The target is a bacterial transcription regulator PadR N-terminal domain-containing protein.

Target sequence: MRFSKEMLKGSAEIIVLKILADENENYGYELIKAIRAQSNDIFHLQEGTLYPLLYRLEKKKYITSTVKKAASGKDRRYYSLTSVGKKILAQGEKEIQAFARGLKNVFHFSL

Starting minibinder sequence: SEADQEPSPESQKAFEILKVIIRSLQRLIKAARKAGDKKLAEELEDIKNQFIFLAMVVGSEKAVKKLLDELEAMQ

Predicted starting complex, target first:
Amino acid sequence: MRFSKEMLKGSAEIIVLKILADENENYGYELIKAIRAQSNDIFHLQEGTLYPLLYRLEKKKYITSTVKKAASGKDRRYYSLTSVGKKILAQGEKEIQAFARGLKNVFHFSL
Amino acid sequence: SEADQEPSPESQKAFEILKVIIRSLQRLIKAARKAGDKKLAEELEDIKNQFIFLAMVVGSEKAVKKLLDELEAMQ
Repeated sequence: MRFSKEMLKGSAEIIVLKILADENENYGYELIKAIRAQSNDIFHLQEGTLYPLLYRLEKKKYITSTVKKAASGKDRRYYSLTSVGKKILAQGEKEIQAFARGLKNVFHFSL
Repeated sequence: SEADQEPSPESQKAFEILKVIIRSLQRLIKAARKAGDKKLAEELEDIKNQFIFLAMVVGSEKAVKKLLDELEAMQ
């Protein structure tokens, strides 16, 4: 897969996997809040964008979900990373590492 | 614990590289705005946000927050 083109087009798939890895499990509303908070409000994912994304990730078996009762007593669908999803996230991290190394080598800047 | 969730050394190095690029883009955006070139400023902002996206994947939540606060202060 061509790493730089897919990553530079702003795919939200890998960031959702990252947040689920960091937070163990989460539901849609909290994912939206986490993305906004961690990006200082730069990235706003609408529910209409997020839920189709979550559906695709679950179909790919990168995430799984279960329905639980929240503290409010309402049913909520919680998502968590699968072992396949962890591997996909790790591969994405390696691709970003290689991309960053390439940029440093080309531009010869100091850290 | 924080030690168990720290990025790998490779991700930490990638994050440091991405920070240099993002800071440079922020300075270019400021210069474009001073020159009145709104189209260039918007294009550079989009590129910067793509690099911020990559930084969020390889960086810790704390490191990313610190960077974004720094960028806000640079405006």

All structures and binding changes described here are computed predictions rather than measurements.

## Trial 1: Helix 2

What do the binder mutations F51→L + M56→E do to the starting design, our first reference?

Result: Binding is predicted to weaken sharply, so the reference stays. Originally, binder F51 lies against target F99 and L103, and binder M56 against target I15, Q38, S39 and F43. The variant cannot be placed reliably on the target. Shrinking one hydrophobic side chain and putting a charge near a largely nonpolar patch could both contribute.

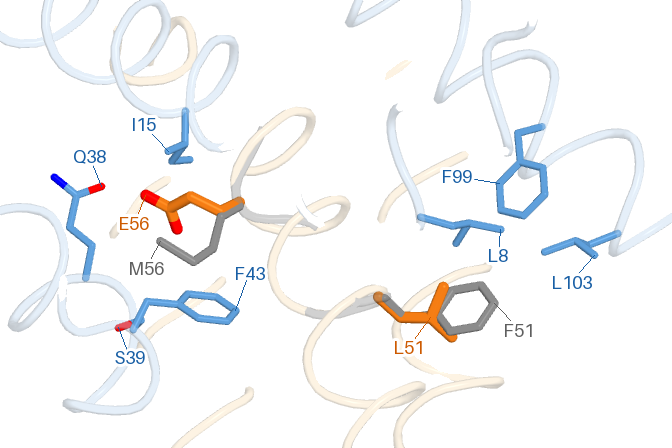
F51→L + M56→E overlaid on the reference pose near target I15, F43, F99 and L103, with old side chains gray, new ones orange and target residues blue. Throughout, dashed lines are the polar contacts of just the one model drawn; the text follows the consensus of the predictions, so the two can differ.

## Trial 2: Position 21

How does an aromatic ring fare in binder helix 1, with I21→F?

Result: The variant is predicted to bind more tightly and becomes the reference. Phenylalanine keeps isoleucine's contacts with target L103 and F109 and also reaches F107, probably covering this hydrophobic patch more fully.

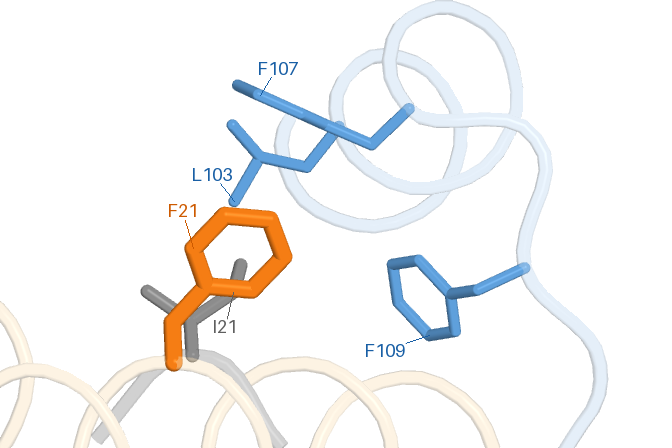
I21→F beside target L103, F107 and F109.

## Trial 3: Helices 1 and 3

What happens with E16→A + L18→F + E61→G + E72→M?

Result: This combination is predicted to bind far more weakly and is dropped. In the reference, binder E16 meets target L111 and binder E61 meets target Q38. Binder L18 grazes target I96, F99 and L103, while binder E72 brushes target N40. No dependable pose emerges for the variant, so crowding by the new ring or loosening of helix 3 by glycine are only possibilities.

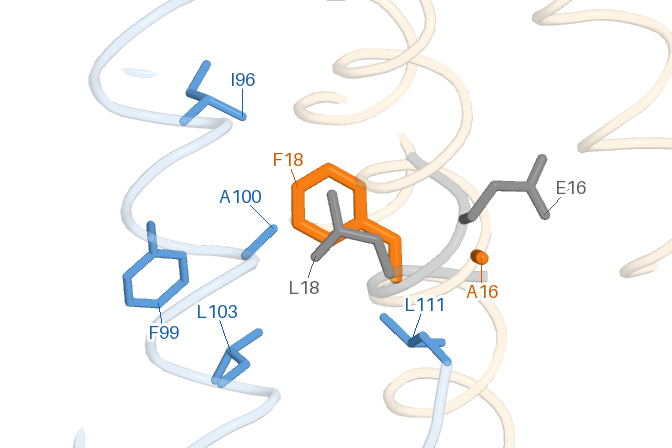
E16→A + L18→F with target I96, F99, L103 and L111.

## Trial 4: Glycine at 46

Does removing a helix 2 side chain with D46→G matter?

Result: Predicted binding is about the same, and the reference is retained. Neither residue makes a lasting contact with the target, which may explain the tolerance.

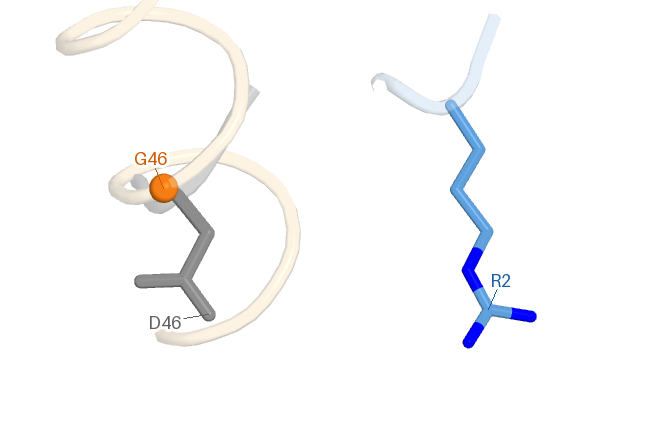
D46→G with target R2.

## Trial 5: Helices 1 and 2

How does the binder respond to E10→S + A14→I + V20→W + F53→Y?

Result: These mutations are predicted to weaken binding greatly, and none is kept. Beforehand, binder E10 and A14 touch target Q97, binder V20 touches target F109, and binder F53 sits against target S11, I15 and F43. The added bulk or tyrosine's polar hydroxyl may fit poorly, but without a trustworthy pose the cause remains open.

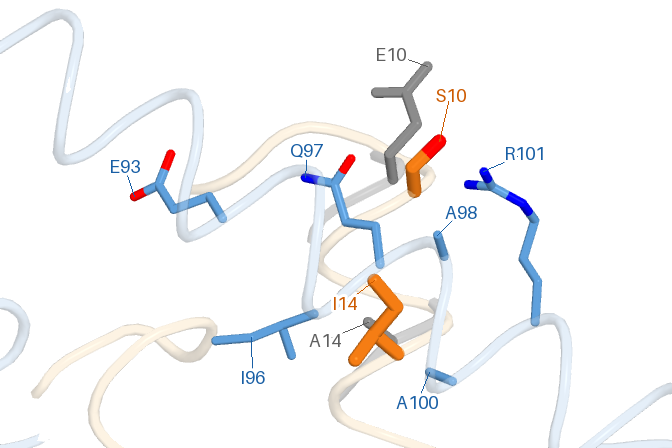
E10→S + A14→I overlaid on the reference pose near target E93, Q97 and A100.

## Trial 6: Two smaller side chains

What follows from replacing two binder rings, with F21→I + F53→A?

Result: The variant is predicted to bind about as tightly, and the reference stands. Binder residue 21 loses target F107, while binder residue 53 loses target S11 and I15 but keeps F43. Binder M56 and V57 also part from target I15. The contacts do not explain why these losses cost so little.

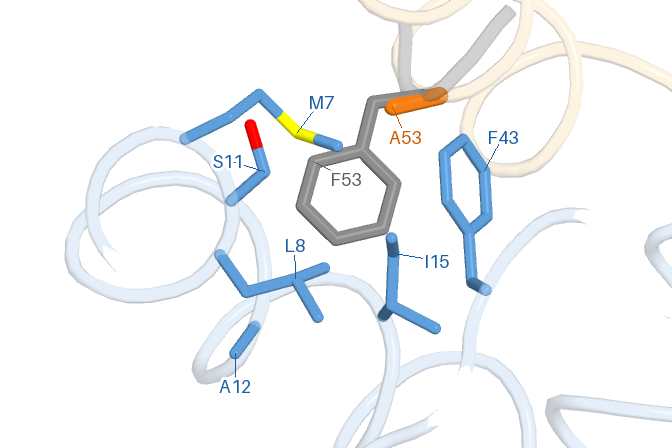
F53→A near target S11, I15 and F43.

## Trial 7: An amide and a charge reversal

What comes of S11→N + E61→K, in binder helices 1 and 3?

Result: The pair is predicted to strengthen binding and is carried into a new reference. Binder N11 keeps serine's hydrogen bond to target Q97 and adds one to E93. Binder E61 sits close to the likewise negative target E23, and lysine turns that likely repulsion into a salt bridge while still touching target Q38. Either mutation could account for the gain.

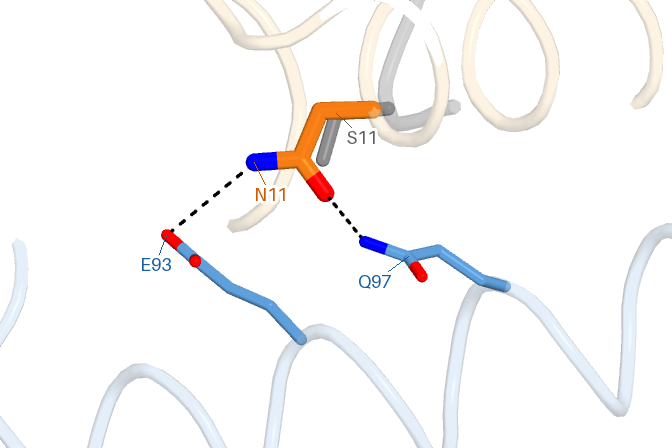
S11→N beside target E93 and Q97.

## Trial 8: Positions 2 and 50

What does E2→N + Q50→F do in the binder's N-terminal loop and helix 2?

Result: Predicted binding hardly moves, so the reference remains. Binder N2 forms a hydrogen bond to target N24, where glutamate has no stable partner. Binder F50 keeps glutamine's contact with target F3 and extends to M7 and F99. Meanwhile binder L18 loses target F99, which may offset the additions.

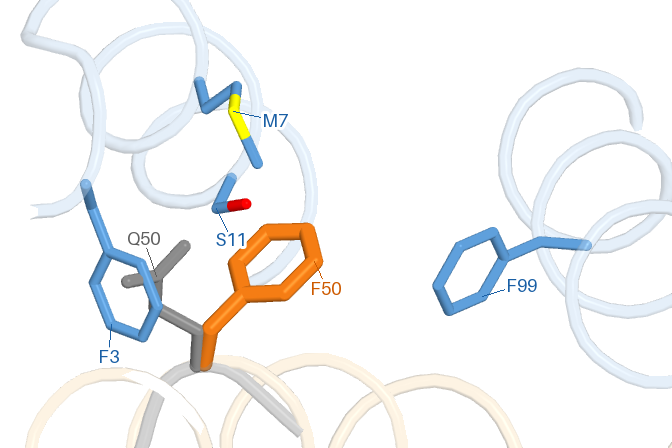
Q50→F among target F3, M7 and F99.

## Trial 9: Positions 2, 50, 53 and 61

What if that pair joins a larger set, E2→N + Q50→F + F53→A + K61→R?

Result: This design is predicted to bind more tightly and takes over as the reference. Binder N2 now hydrogen-bonds to target N24 and the backbones of A21 and D22, and binder A3 adds a backbone bond to target D22. Binder residue 50 trades target F3 for M7 and F99, binder A53 retains only target F43, and binder R61 preserves the salt bridge to target E23.

E2→N + Q50→F is neutral by itself, so the gain seems to require F53→A, K61→R or both. Perhaps alanine makes room for the nearby new ring, but no variant isolates that effect.

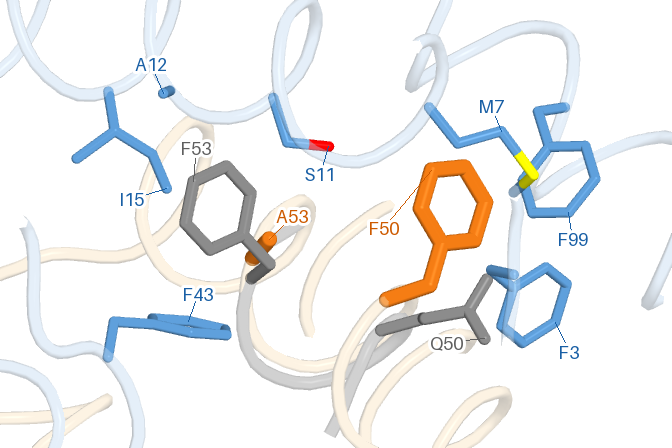
Q50→F + F53→A with target M7, I15, F43 and F99.

## Trial 10: Loops and helix 3

Where does N2→M + G59→Q + R61→Y + D69→S lead?

Result: Weaker binding is predicted, and the set is discarded. The binder's N-terminal loop loses its hydrogen bonds to target A21, D22 and N24. Uncharged binder Y61 still touches target Q38 but cannot form the E23 salt bridge, and binder S69 lacks aspartate's bond to target N40. Binder residue 59 only skims target K18 either way. Together, the lost polar contacts probably explain the decline.

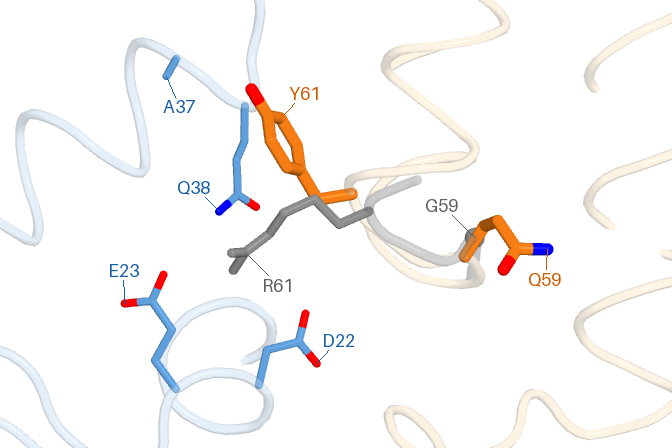
G59→Q + R61→Y near target D22, E23 and Q38.

## Trial 11: Glutamate at 46

Does a longer acidic side chain, D46→E, change anything?

Result: The variant is predicted to bind similarly and is not adopted. Aspartate now grazes target M1, whereas glutamate rests against target S4. As with glycine earlier, this position appears to contribute little.

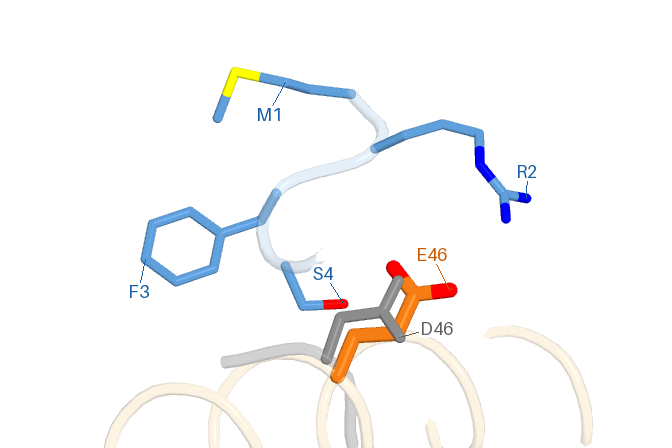
D46→E beside target M1 and S4.

## Trial 12: Positions 10, 18, 21 and 47

What is the effect of E10→S + L18→M + F21→L + I47→N?

Result: Binding is predicted to stay level, leaving the reference in place. Binder S10 still meets target Q97, and binder residue 18 shifts from brushing target I96 to contacting A100. Binder L21 keeps target L103 while exchanging F107 for F109, and binder N47 gains a hydrogen bond to target S4. These changes may be individually minor or may cancel out.

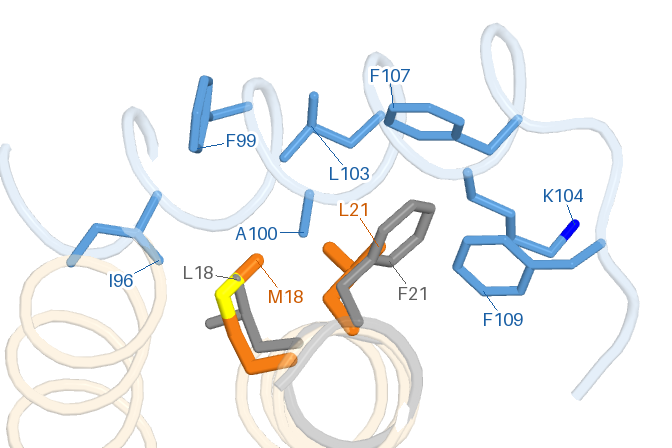
L18→M + F21→L with target A100, L103, F107 and F109.

## Trial 13: Serine at 11

What happens when N11→S restores the binder's starting residue?

Result: No appreciable change in binding is predicted, and the reference keeps asparagine. Both residues hydrogen-bond to target Q97. Serine gives up contact with target E93, but asparagine's hydrogen bond there has been absent since trial 9, so there may be little to lose.

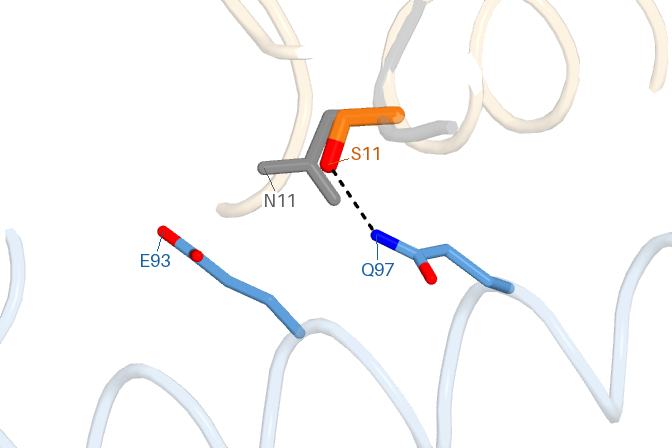
N11→S beside target E93 and Q97.

## Trial 14: Isoleucine at 21

How does the reversal F21→I fare by itself?

Result: It is predicted to bind about equally well, and phenylalanine stays. Isoleucine holds target L103 and swaps F107 for F109, which binder I17 also regains. The ring's earlier advantage seems to depend on context: in trial 2 it reaches both target phenylalanines, but in this reference it misses F109.

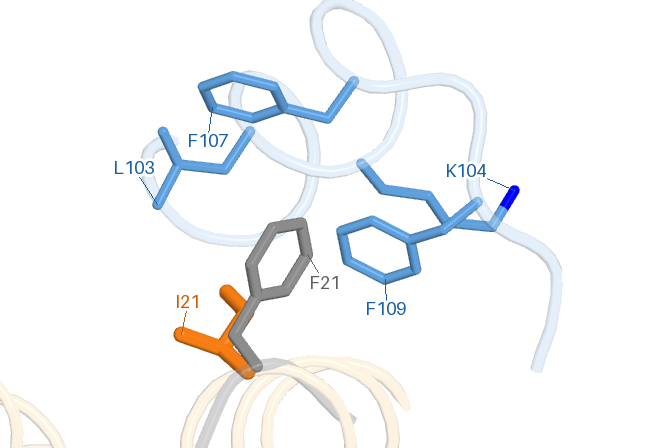
F21→I near target L103, F107 and F109.

## Trial 15: Positions 3, 8, 10 and 49

What does A3→H + S8→T + E10→N + N49→F bring?

Result: The binder is predicted to bind much more weakly, so these mutations are left behind. Binder residues 8 and 10 stay by target Q97, and binder residue 49 stays against target I42 and F43. However, binder H3 loses alanine's backbone bond to target D22, and binder N2 releases target A21 and D22. Disruption of this loop is a plausible cause, though no single mutation can be blamed.

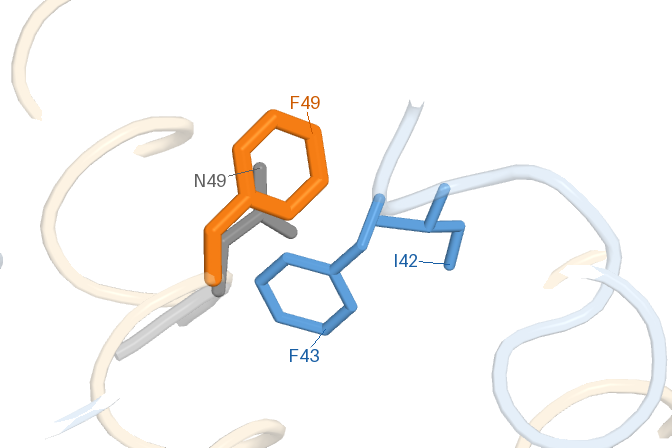
N49→F beside target I42 and F43.

## Trial 16: Positions 47 and 50

How does binder helix 2 take I47→S + F50→L?

Result: Predicted binding is essentially unchanged, and the reference holds. Binder residue 47 has no persistent target partner in either form. Binder L50 keeps target M7 but loses F99, suggesting that a smaller hydrophobic side chain can suffice.

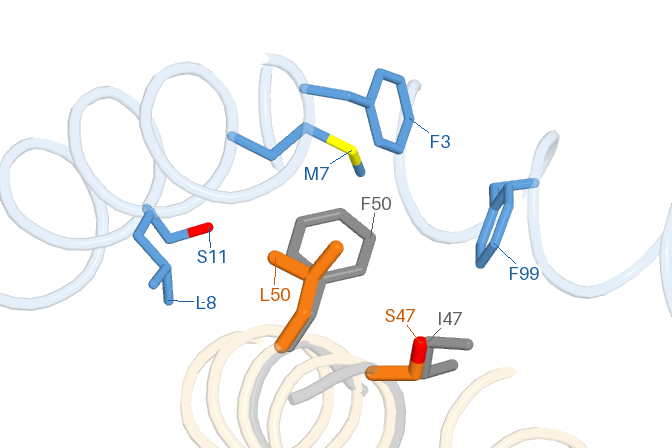
I47→S + F50→L with target F3, M7 and F99.

## What the target wants

The best design overall comes from trial 9 and is predicted to bind far more tightly than the start. It carries E2→N + S11→N + I21→F + Q50→F + F53→A + E61→R.

Final sequence: SNADQEPSPENQKAFEILKVFIRSLQRLIKAARKAGDKKLAEELEDIKNFFIALAMVVGSRKAVKKLLDELEAMQ

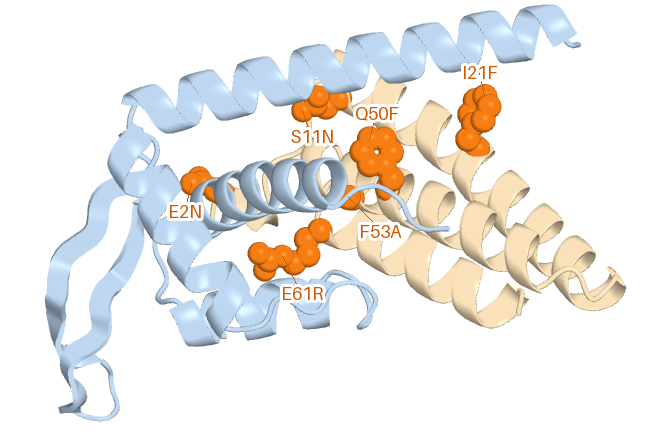
The final complex, with the target pale blue, the binder pale orange and side chains that differ from the start as orange spheres.

The predictions favor a hydrophobic center. Binder F21, F50, F51, L54, V57 and V58 cover target M7, I14, I96, F99, L103 and F107, while binder I52, A53 and M56 gather around target F43. Bigger is not always needed: alanine serves at binder position 53, and the final design tolerates aliphatic side chains at 21 or 50.

Around that center, the favored designs match the target's polar groups. They place lysine or arginine at binder position 61 opposite target E23, asparagine or serine at binder position 11 beside target Q97, and binder K65 and D69 by target N40. In the best design, binder N2 and A3 also fasten the N-terminal loop to the target around D22.

The predictions argue against combinations that detach this loop, remove the salt bridge, put a charge into the hydrophobic center or add bulk at binder positions 14, 18 and 20. Each of these cautions rests on mutations tested in groups.